# Replacements in a minibinder against a Chryseobacterium cysteine hydrolase

Target, a YiiX/YebB-like N1pC/P60 family cysteine hydrolase: MLQKDKTGVFVLHAAPKGGSQKQNLDEFLKDQANDGQKVMVYRLKPEFQNTIPDAIEKANAMLGKPYNFNYILDENSYYCSDYIERSFRENHIFKLEPMTFVDPKTGKTNAFWEEFYTKKNLKVPEGEPGCNPNGLAASDKIQHIKEL

Starting minibinder, 86 residues: DDTIDLLEAYRLSNNFYLRFLRKNGRYFARVIMILDPDTGEQFYVDIDLPPDLTEEEAEKKARDYAEELKELYLDFFSSHSIVIEV

Structure prediction before any mutation:
Amino acid sequence: MLQKDKTGVFVLHAAPKGGSQKQNLDEFLKDQANDGQKVMVYRLKPEFQNTIPDAIEKANAMLGKPYNFNYILDENSYYCSDYIERSFRENHIFKLEPMTFVDPKTGKTNAFWEEFYTKKNLKVPEGEPGCNPNGLAASDKIQHIKEL
Amino acid sequence: DDTIDLLEAYRLSNNFYLRFLRKNGRYFARVIMILDPDTGEQFYVDIDLPPDLTEEEAEKKARDYAEELKELYLDFFSSHSIVIEV
């Protein structure tokens, strides 16, 4: 969540380092560049912008929580796209979808995810609710603005 | 005694590393992911490469697989590439 006020420009997000946090934009962009990631900015379509005050309130209430390294929805920890979806959830800006770890080329669970969850002593959470960057970007309630 | 030879090492990002390896004349890729940067917790997966490839072809395939896995992980759980302006 990209927020500008009189004191600066900030990102409210969840990250492996520091968990759910309010981070200065310049520091956020340095972290993304170090991970080889470009940053795409979206805005709510005009008809949904009245939901923003609630999303800000929800986002602030979720700060200071640990990062969710299991990527299974939890009440007390968040992963990156989870934090965003949950901030806007009450107004249905984004959707949770059943997760699939099936490789479309083979029809079988991707071996990477099988090993990932095996090392955690967990079952692959096939069909469990979740969200991801492509799913967030696919919302019909937002529009692409620019690349940072 | 099955010795693993490290042929090449690549840093794909701060959190993803590739080791191009050989064991018993077979090439494989070890893709290493850093889970928790503060504790250093990590995991890796080994991906066998097709046996009919030259070393150069196998190395290219290893890099392609490692980039595909990195993008798969980012697509699933990391939304650092997306911000919602408010």

The site had two main parts. The binder's fifth strand and tail, residues 80 to 86, formed backbone hydrogen bonds with target Leu2, Met40 and Tyr42. Its third and fourth strands, its helix and the following loop met an aromatic patch that included target Phe69, Tyr71, Phe101, Phe112, Trp113 and Phe116.

All structures, and whether binding rose or fell, were computed and never checked by experiment. Each mutant was built from and compared with the baseline, the best design up to that point.

## S79N

Binder Ser79, in the loop before the fifth strand, lay against target Cys80 and Ser81 and hydrogen-bonded to their backbone. Its replacement by asparagine was predicted to be harmless but no improvement, so the baseline stood. Asn79 paired its backbone with target Lys38, possibly trading one polar anchor for another of similar value.

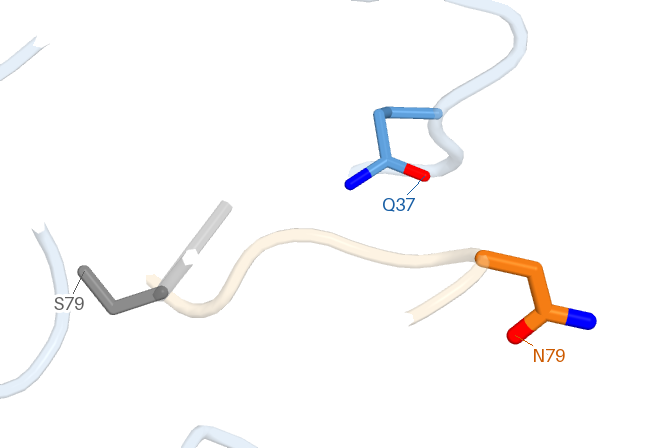
S79N near target Gln37, with the old binder laid onto the new pose, the old side chain gray, the new one orange and the target residue blue. Throughout, dashed lines are the polar contacts of just the one model drawn; the description keeps to bonds found in a majority of the models.

## F43L/S78M

On the binder's fourth strand, Phe43 rested against target Phe112, Phe116 and Lys119, while loop residue Ser78 grazed target Gln37, Cys80 and Pro133. The pair was predicted to be neutral and was not kept. Leu43 lost target Phe112 and Met78 reached target Pro16, so a small loss and gain may have cancelled.

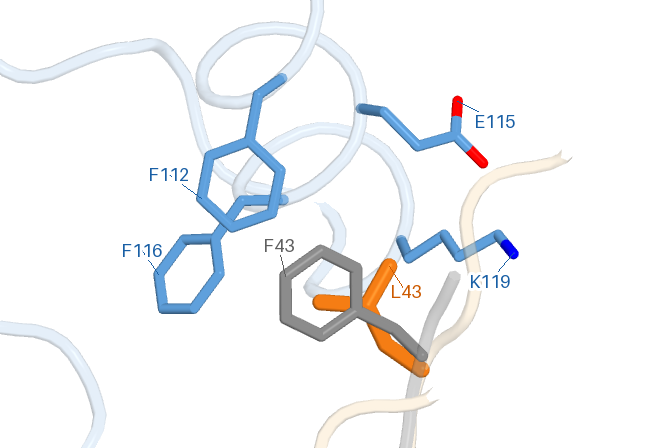
F43L beside target Phe112, Glu115, Phe116 and Lys119.

## F16W

Phe16, on the binder's second strand, had no lasting contact with the target. Tryptophan here was predicted to be helpful and entered the baseline. Trp16 also lacked a stable contact, but binder Tyr73 gained target Phe112 and Phe116, and binder Asp38 hydrogen-bonded to the backbone of target Gly18. The larger ring may have acted indirectly, by adjusting its neighbours.

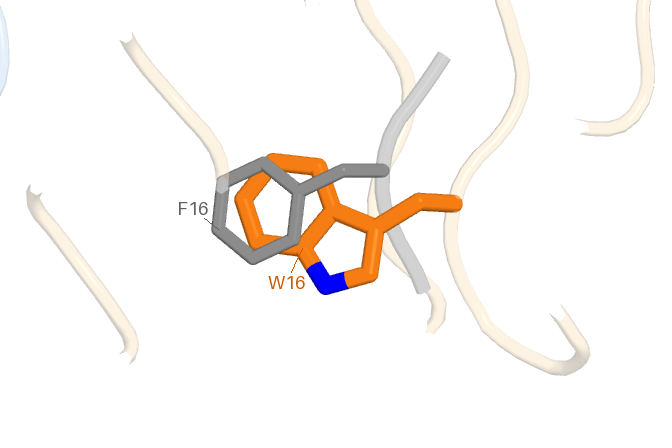
F16W, with no target residue near enough to be drawn.

## F77I

Binder loop residue Phe77 sat among target Tyr71, Tyr79 and Trp113. The prediction for isoleucine was harmless, without a gain, and phenylalanine stayed. Ile77 retained only target Tyr71, suggesting that the other ring contacts contributed little.

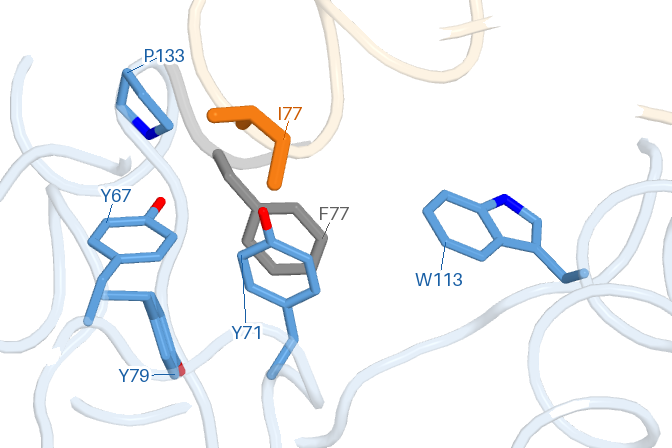
F77I among target Tyr67, Tyr71, Tyr79, Trp113 and Pro133.

## F76Y

In the same loop, Phe76 contacted target Thr100, Phe101 and Trp113. Adding a hydroxyl was predicted to be harmful, and the mutant was dropped. Tyr76 kept both aromatic partners and hydrogen-bonded to the backbone of target Thr100. That bond may not have repaid the cost of stripping water from the hydroxyl.

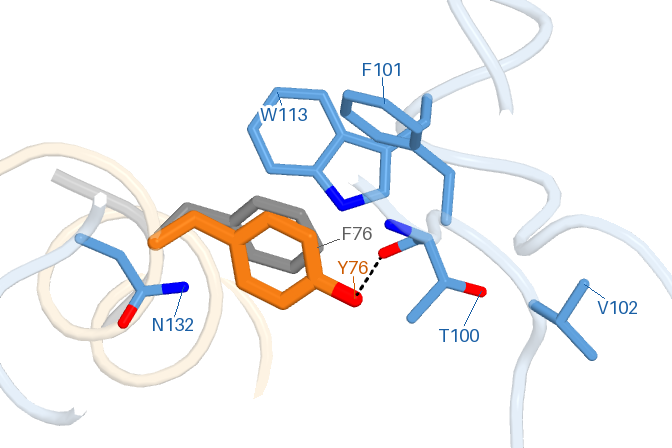
F76Y with target Thr100, Phe101, Val102, Trp113 and Asn132.

## N14G

Asn14, in the loop between the binder's first two strands, leaned on target Asn34. Glycine was predicted to be very harmful and was discarded. Gly14 only brushed target Asp35, and binder Pro37, Asp38 and Tyr73 all lost contacts. Glycine allows more backbone freedom, which may have loosened this part of the sheet.

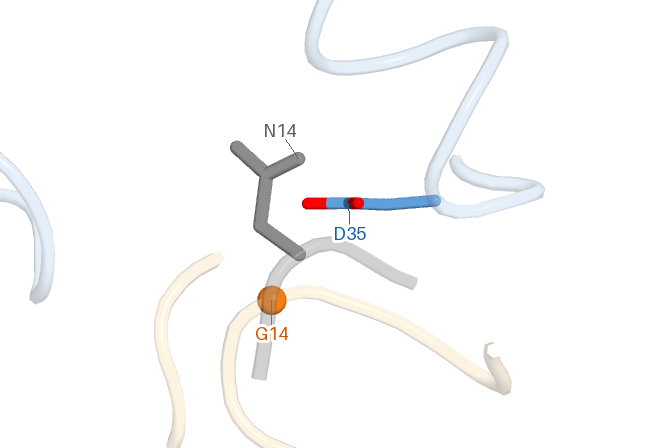
N14G near target Asp35, with the old binder laid onto the new pose.

## L35Y

From the binder's third strand, Leu35 touched target Phe69 and Phe116. The tyrosine mutant was predicted to be strongly harmful, so leucine remained. Tyr35 could not be placed reliably, leaving no contacts to interpret. A longer, rigid side chain with a polar tip may have fitted poorly against the two rings.

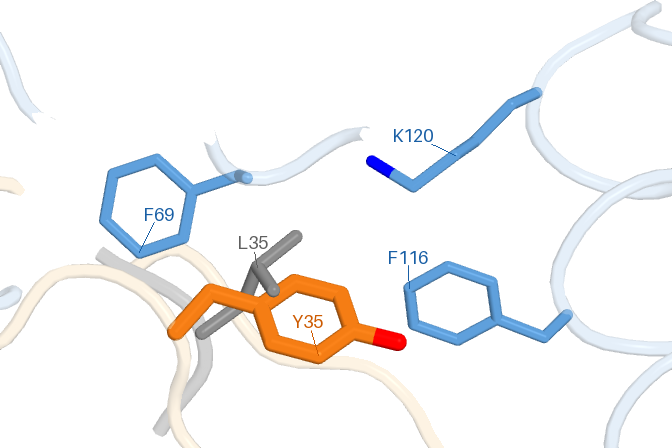
L35Y with target Phe69, Phe116 and Lys120.

## K60Q/E68D

Both replacements lay in the binder's helix, where Lys60 had no regular target partner and Glu68 only just reached target Lys105. Together they were predicted to be neutral, leaving the baseline unchanged. Neither Gln60 nor Asp68 held a target contact, and there had probably been little to lose in this pose.

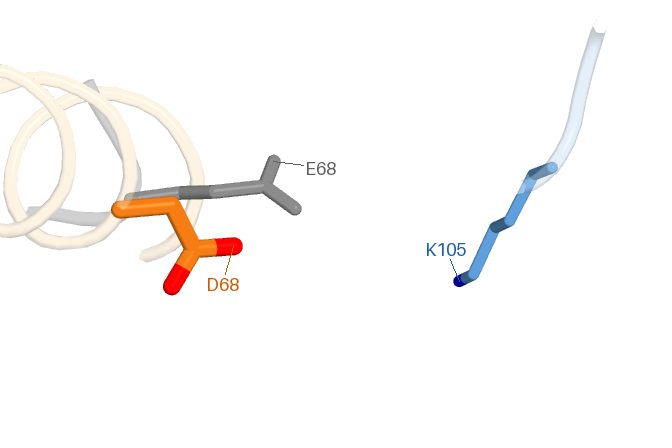
E68D near target Lys105.

## K70W/E85P

Lys70 in the binder's helix made no sustained contact, whereas Glu85 in its tail paired with the backbone of target Tyr42 and formed a salt bridge with target Arg43. This mutant was predicted to be harmful and was set aside. The pose shifted, Trp70 skimmed target Gln37, and Pro85 lay against target Met1, Leu2 and Ile52, without either polar link. Proline lacks both a backbone NH and a charge, making it the likelier cause, though it was not tested alone.

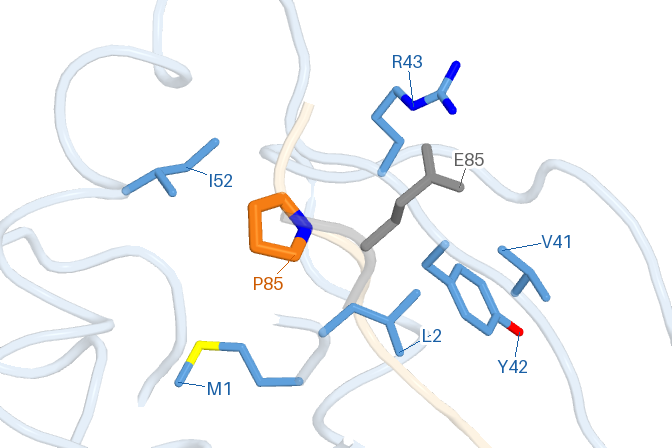
E85P among target Met1, Leu2, Val41, Tyr42, Arg43 and Ile52.

## L72M

Leu72, at the end of the binder's helix, pressed against target Phe112 and Trp113. Methionine was predicted to be helpful and joined Trp16 in the baseline. Its partners were the same, so the contacts did not explain the gain. Its flexible, sulfur-containing chain may have settled better against the rings.

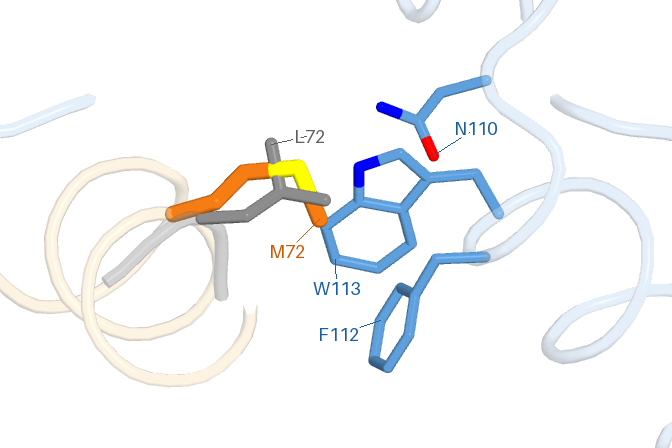
L72M beside target Asn110, Phe112 and Trp113.

## F43L/L74T

Binder strand residue Phe43 now met target Phe112, Glu115, Phe116 and Lys119, and loop residue Leu74 lightly touched target Asp35 and Gln37. Predicted to be very harmful, the double replacement was rejected. Leu43 lost target Glu115, Thr74 grazed only target Gln37, and binder Asn14 left target Asn34. These modest changes did not account for so large an effect. The earlier tolerance of F43L cast suspicion on threonine, whose branching might strain the loop, but it was not isolated.

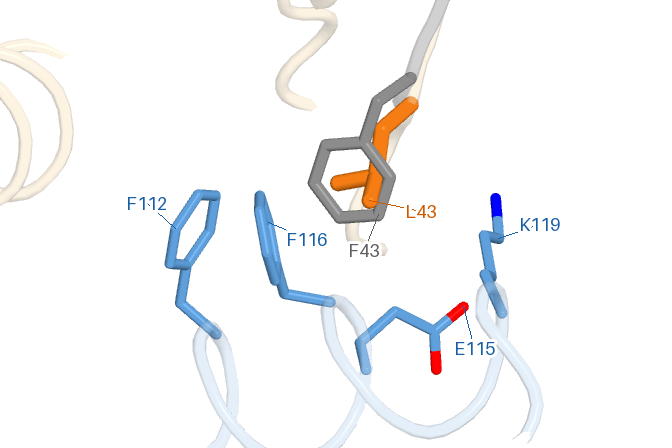
F43L in this mutant, with target Phe112, Glu115, Phe116 and Lys119.

## Y73R/S79N/I84L

In the loop after the binder's helix, Tyr73 hydrogen-bonded to target Tyr71 and touched target Phe112 and Trp113, while Ser79 met target Cys80. On the fifth strand, binder Ile84 paired with the backbone of target Leu2 and contacted target Phe88 and Phe94. The combination was predicted to be harmful and was not adopted.

In a shifted pose, Arg73 had only a backbone hydrogen bond to target Asn132, Asn79 paired with target Lys38, and Leu84 added target Tyr42, Arg43, Leu44 and Ile142. Since S79N alone had been neutral, exchanging a ring for a charge at the aromatic patch was a plausible, unproven cause.

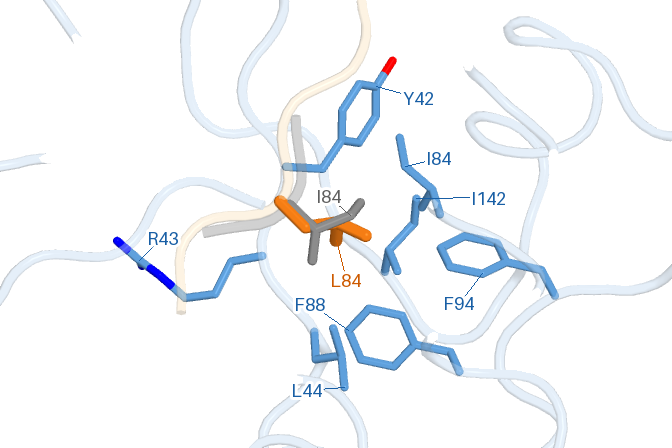
Binder I84L among target Tyr42, Arg43, Leu44, Ile84, Phe88, Phe94 and Ile142.

## W16L/K70F/F77Y

Binder strand residue Trp16 had come to touch target Phe112, helix residue Lys70 still had no partner, and loop residue Phe77 nestled among target Tyr71, Tyr79, Met99, Phe101 and Trp113. Replacing all three was predicted to be severely harmful, and the baseline held. Leu16 scarcely reached target Phe112, Phe70 found no partner, and Tyr77 kept only target Tyr71. Removing the previously helpful tryptophan probably contributed, and a hydroxyl at position 77 may have been less tolerable than isoleucine.

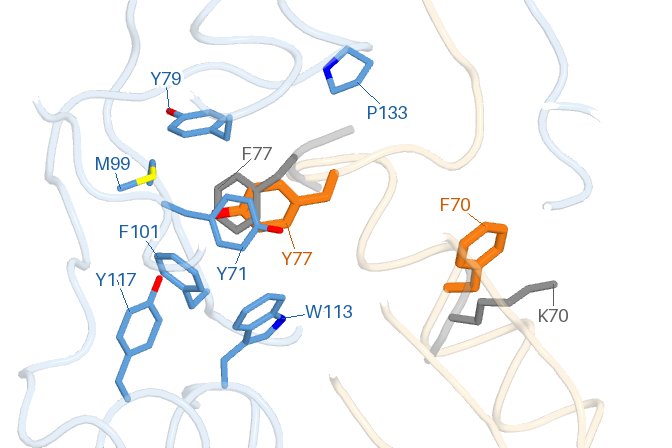
F77Y and K70F with target Tyr71, Tyr79, Met99, Phe101, Trp113, Tyr117 and Pro133.

## N14K/M33E/E85D

Binder loop residue Asn14 touched target Asn34, Met33 on the third strand brushed target Phe116, and Glu85 in the tail held target Tyr42 and Arg43. The mutant was predicted to be helpful, and all three replacements passed into the baseline.

The pose moved, bringing Lys14 to target Gln37. Glu33 lay against target Phe69 and hydrogen-bonded to target Tyr71. Asp85 preserved the backbone pairing and salt bridge and added target Leu2. Binder Arg11 gained hydrogen bonds to the backbone of target Asn34 and Asp35, while binder residues 35 to 37 lost contacts. The new polar links may have outweighed those losses, but no single replacement could be credited.

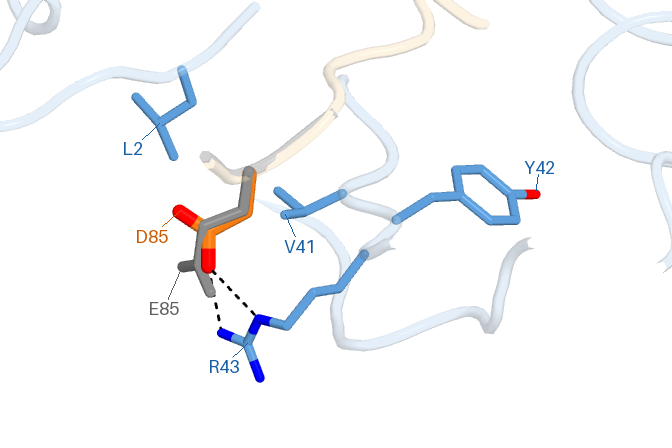
E85D beside target Leu2, Val41, Tyr42 and Arg43.

## L74P/I84L

Binder loop residue Leu74 now grazed target Asn134, and binder strand residue Ile84 still met target Leu2, Phe88 and Phe94. The two replacements were predicted to be helpful and were carried forward. Pro74 stayed peripheral, Leu84 added target Tyr42 and Leu44, and binder Tyr65 gained a hydrogen bond to target Asn110. Proline may have stiffened the loop, and leucine may have filled the hydrophobic pocket better. If leucine did help, its companions in Y73R/S79N/I84L may have masked the benefit.

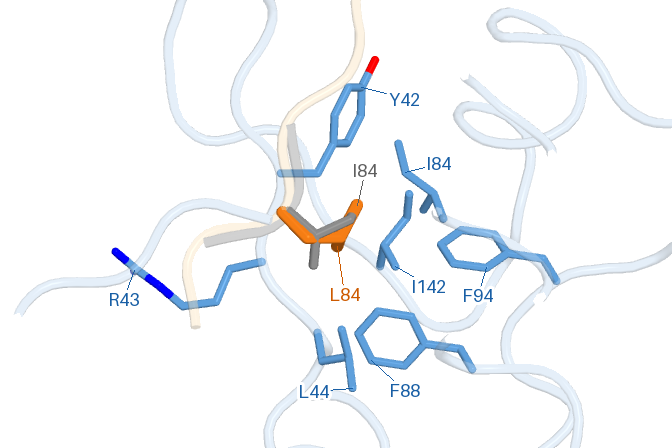
Binder I84L surrounded by target Tyr42, Arg43, Leu44, Ile84, Phe88, Phe94 and Ile142.

## H80V

His80, at the start of the binder's fifth strand, lay against target Lys38 and Met40. Valine was predicted to be harmless but offered no advantage and was not retained. It touched only target Met40, and its preference for strands may have offset the lost contact.

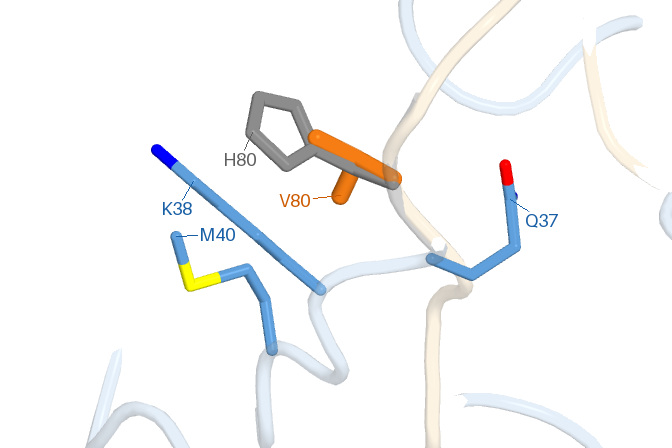
H80V near target Gln37, Lys38 and Met40.

## Y65F/E68T/H80V

In the binder's helix, Tyr65 hydrogen-bonded to target Asn110, and Glu68 formed a salt bridge with target Lys105 while close to the like charge of target Asp103. Binder strand residue His80 touched target Lys38 and Met40. The set was predicted to be harmful, so the baseline remained. Phe65 merely brushed target Asn110 and Phe112, Thr68 had no stable partner, and Val80 kept target Met40. With H80V neutral alone, the helix's lost polar links were the likely cause. The neutral K60Q/E68D mutant had been made when Glu68 was hardly engaged.

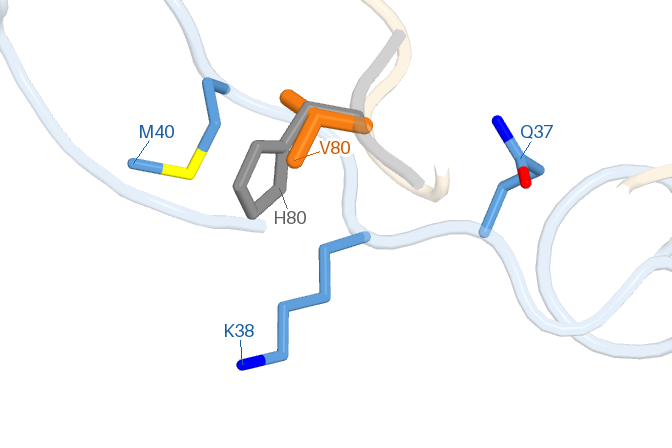
H80V in the triple mutant, with target Gln37, Lys38 and Met40.

## N14K/F16W/M33E/L72M/L74P/I84L/E85D

The best design overall carried these seven replacements. Together they were predicted to be very helpful relative to the start, and the interface was modelled with confidence.

Final sequence: DDTIDLLEAYRLSKNWYLRFLRKNGRYFARVIEILDPDTGEQFYVDIDLPPDLTEEEAEKKARDYAEELKEMYPDFFSSHSIVLDV

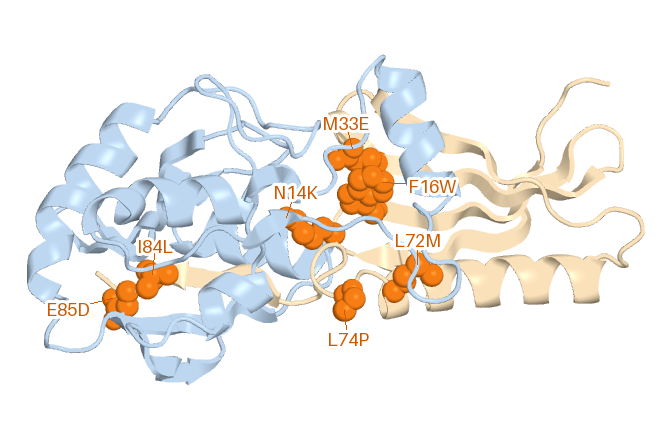
The whole final complex, with the target pale blue, the binder pale orange and the replaced side chains as orange spheres.

## What the predictions favored

The predictions favored a binder strand and tail paired with the backbone of target Leu2, Lys38, Met40 and Tyr42. Aliphatic side chains at binder positions 82, 83, 84 and 86 supplied the packing, with Leu84 against target Tyr42, Leu44, Phe88 and Phe94. Either acidic residue at position 85 could bridge to target Arg43.

At the aromatic patch, the favored binder offered rings at Trp16, Phe43, Tyr73 and Phe76, with Leu35 and Met72 alongside. Polar links surrounded these, from binder Glu33, Tyr65 and Glu68 to target Tyr71, Asn110 and Lys105 respectively. Binder positions 77, 79 and 80 tolerated isoleucine, asparagine and valine.

The clearest things to avoid were glycine at binder position 14 and tyrosine at 35, followed by tyrosine at 76. Combined mutants also argued, less certainly, against proline at 85, arginine at 73, threonine at 74, leucine at 16, tyrosine at 77, and removing the polar links at 65 and 68 together.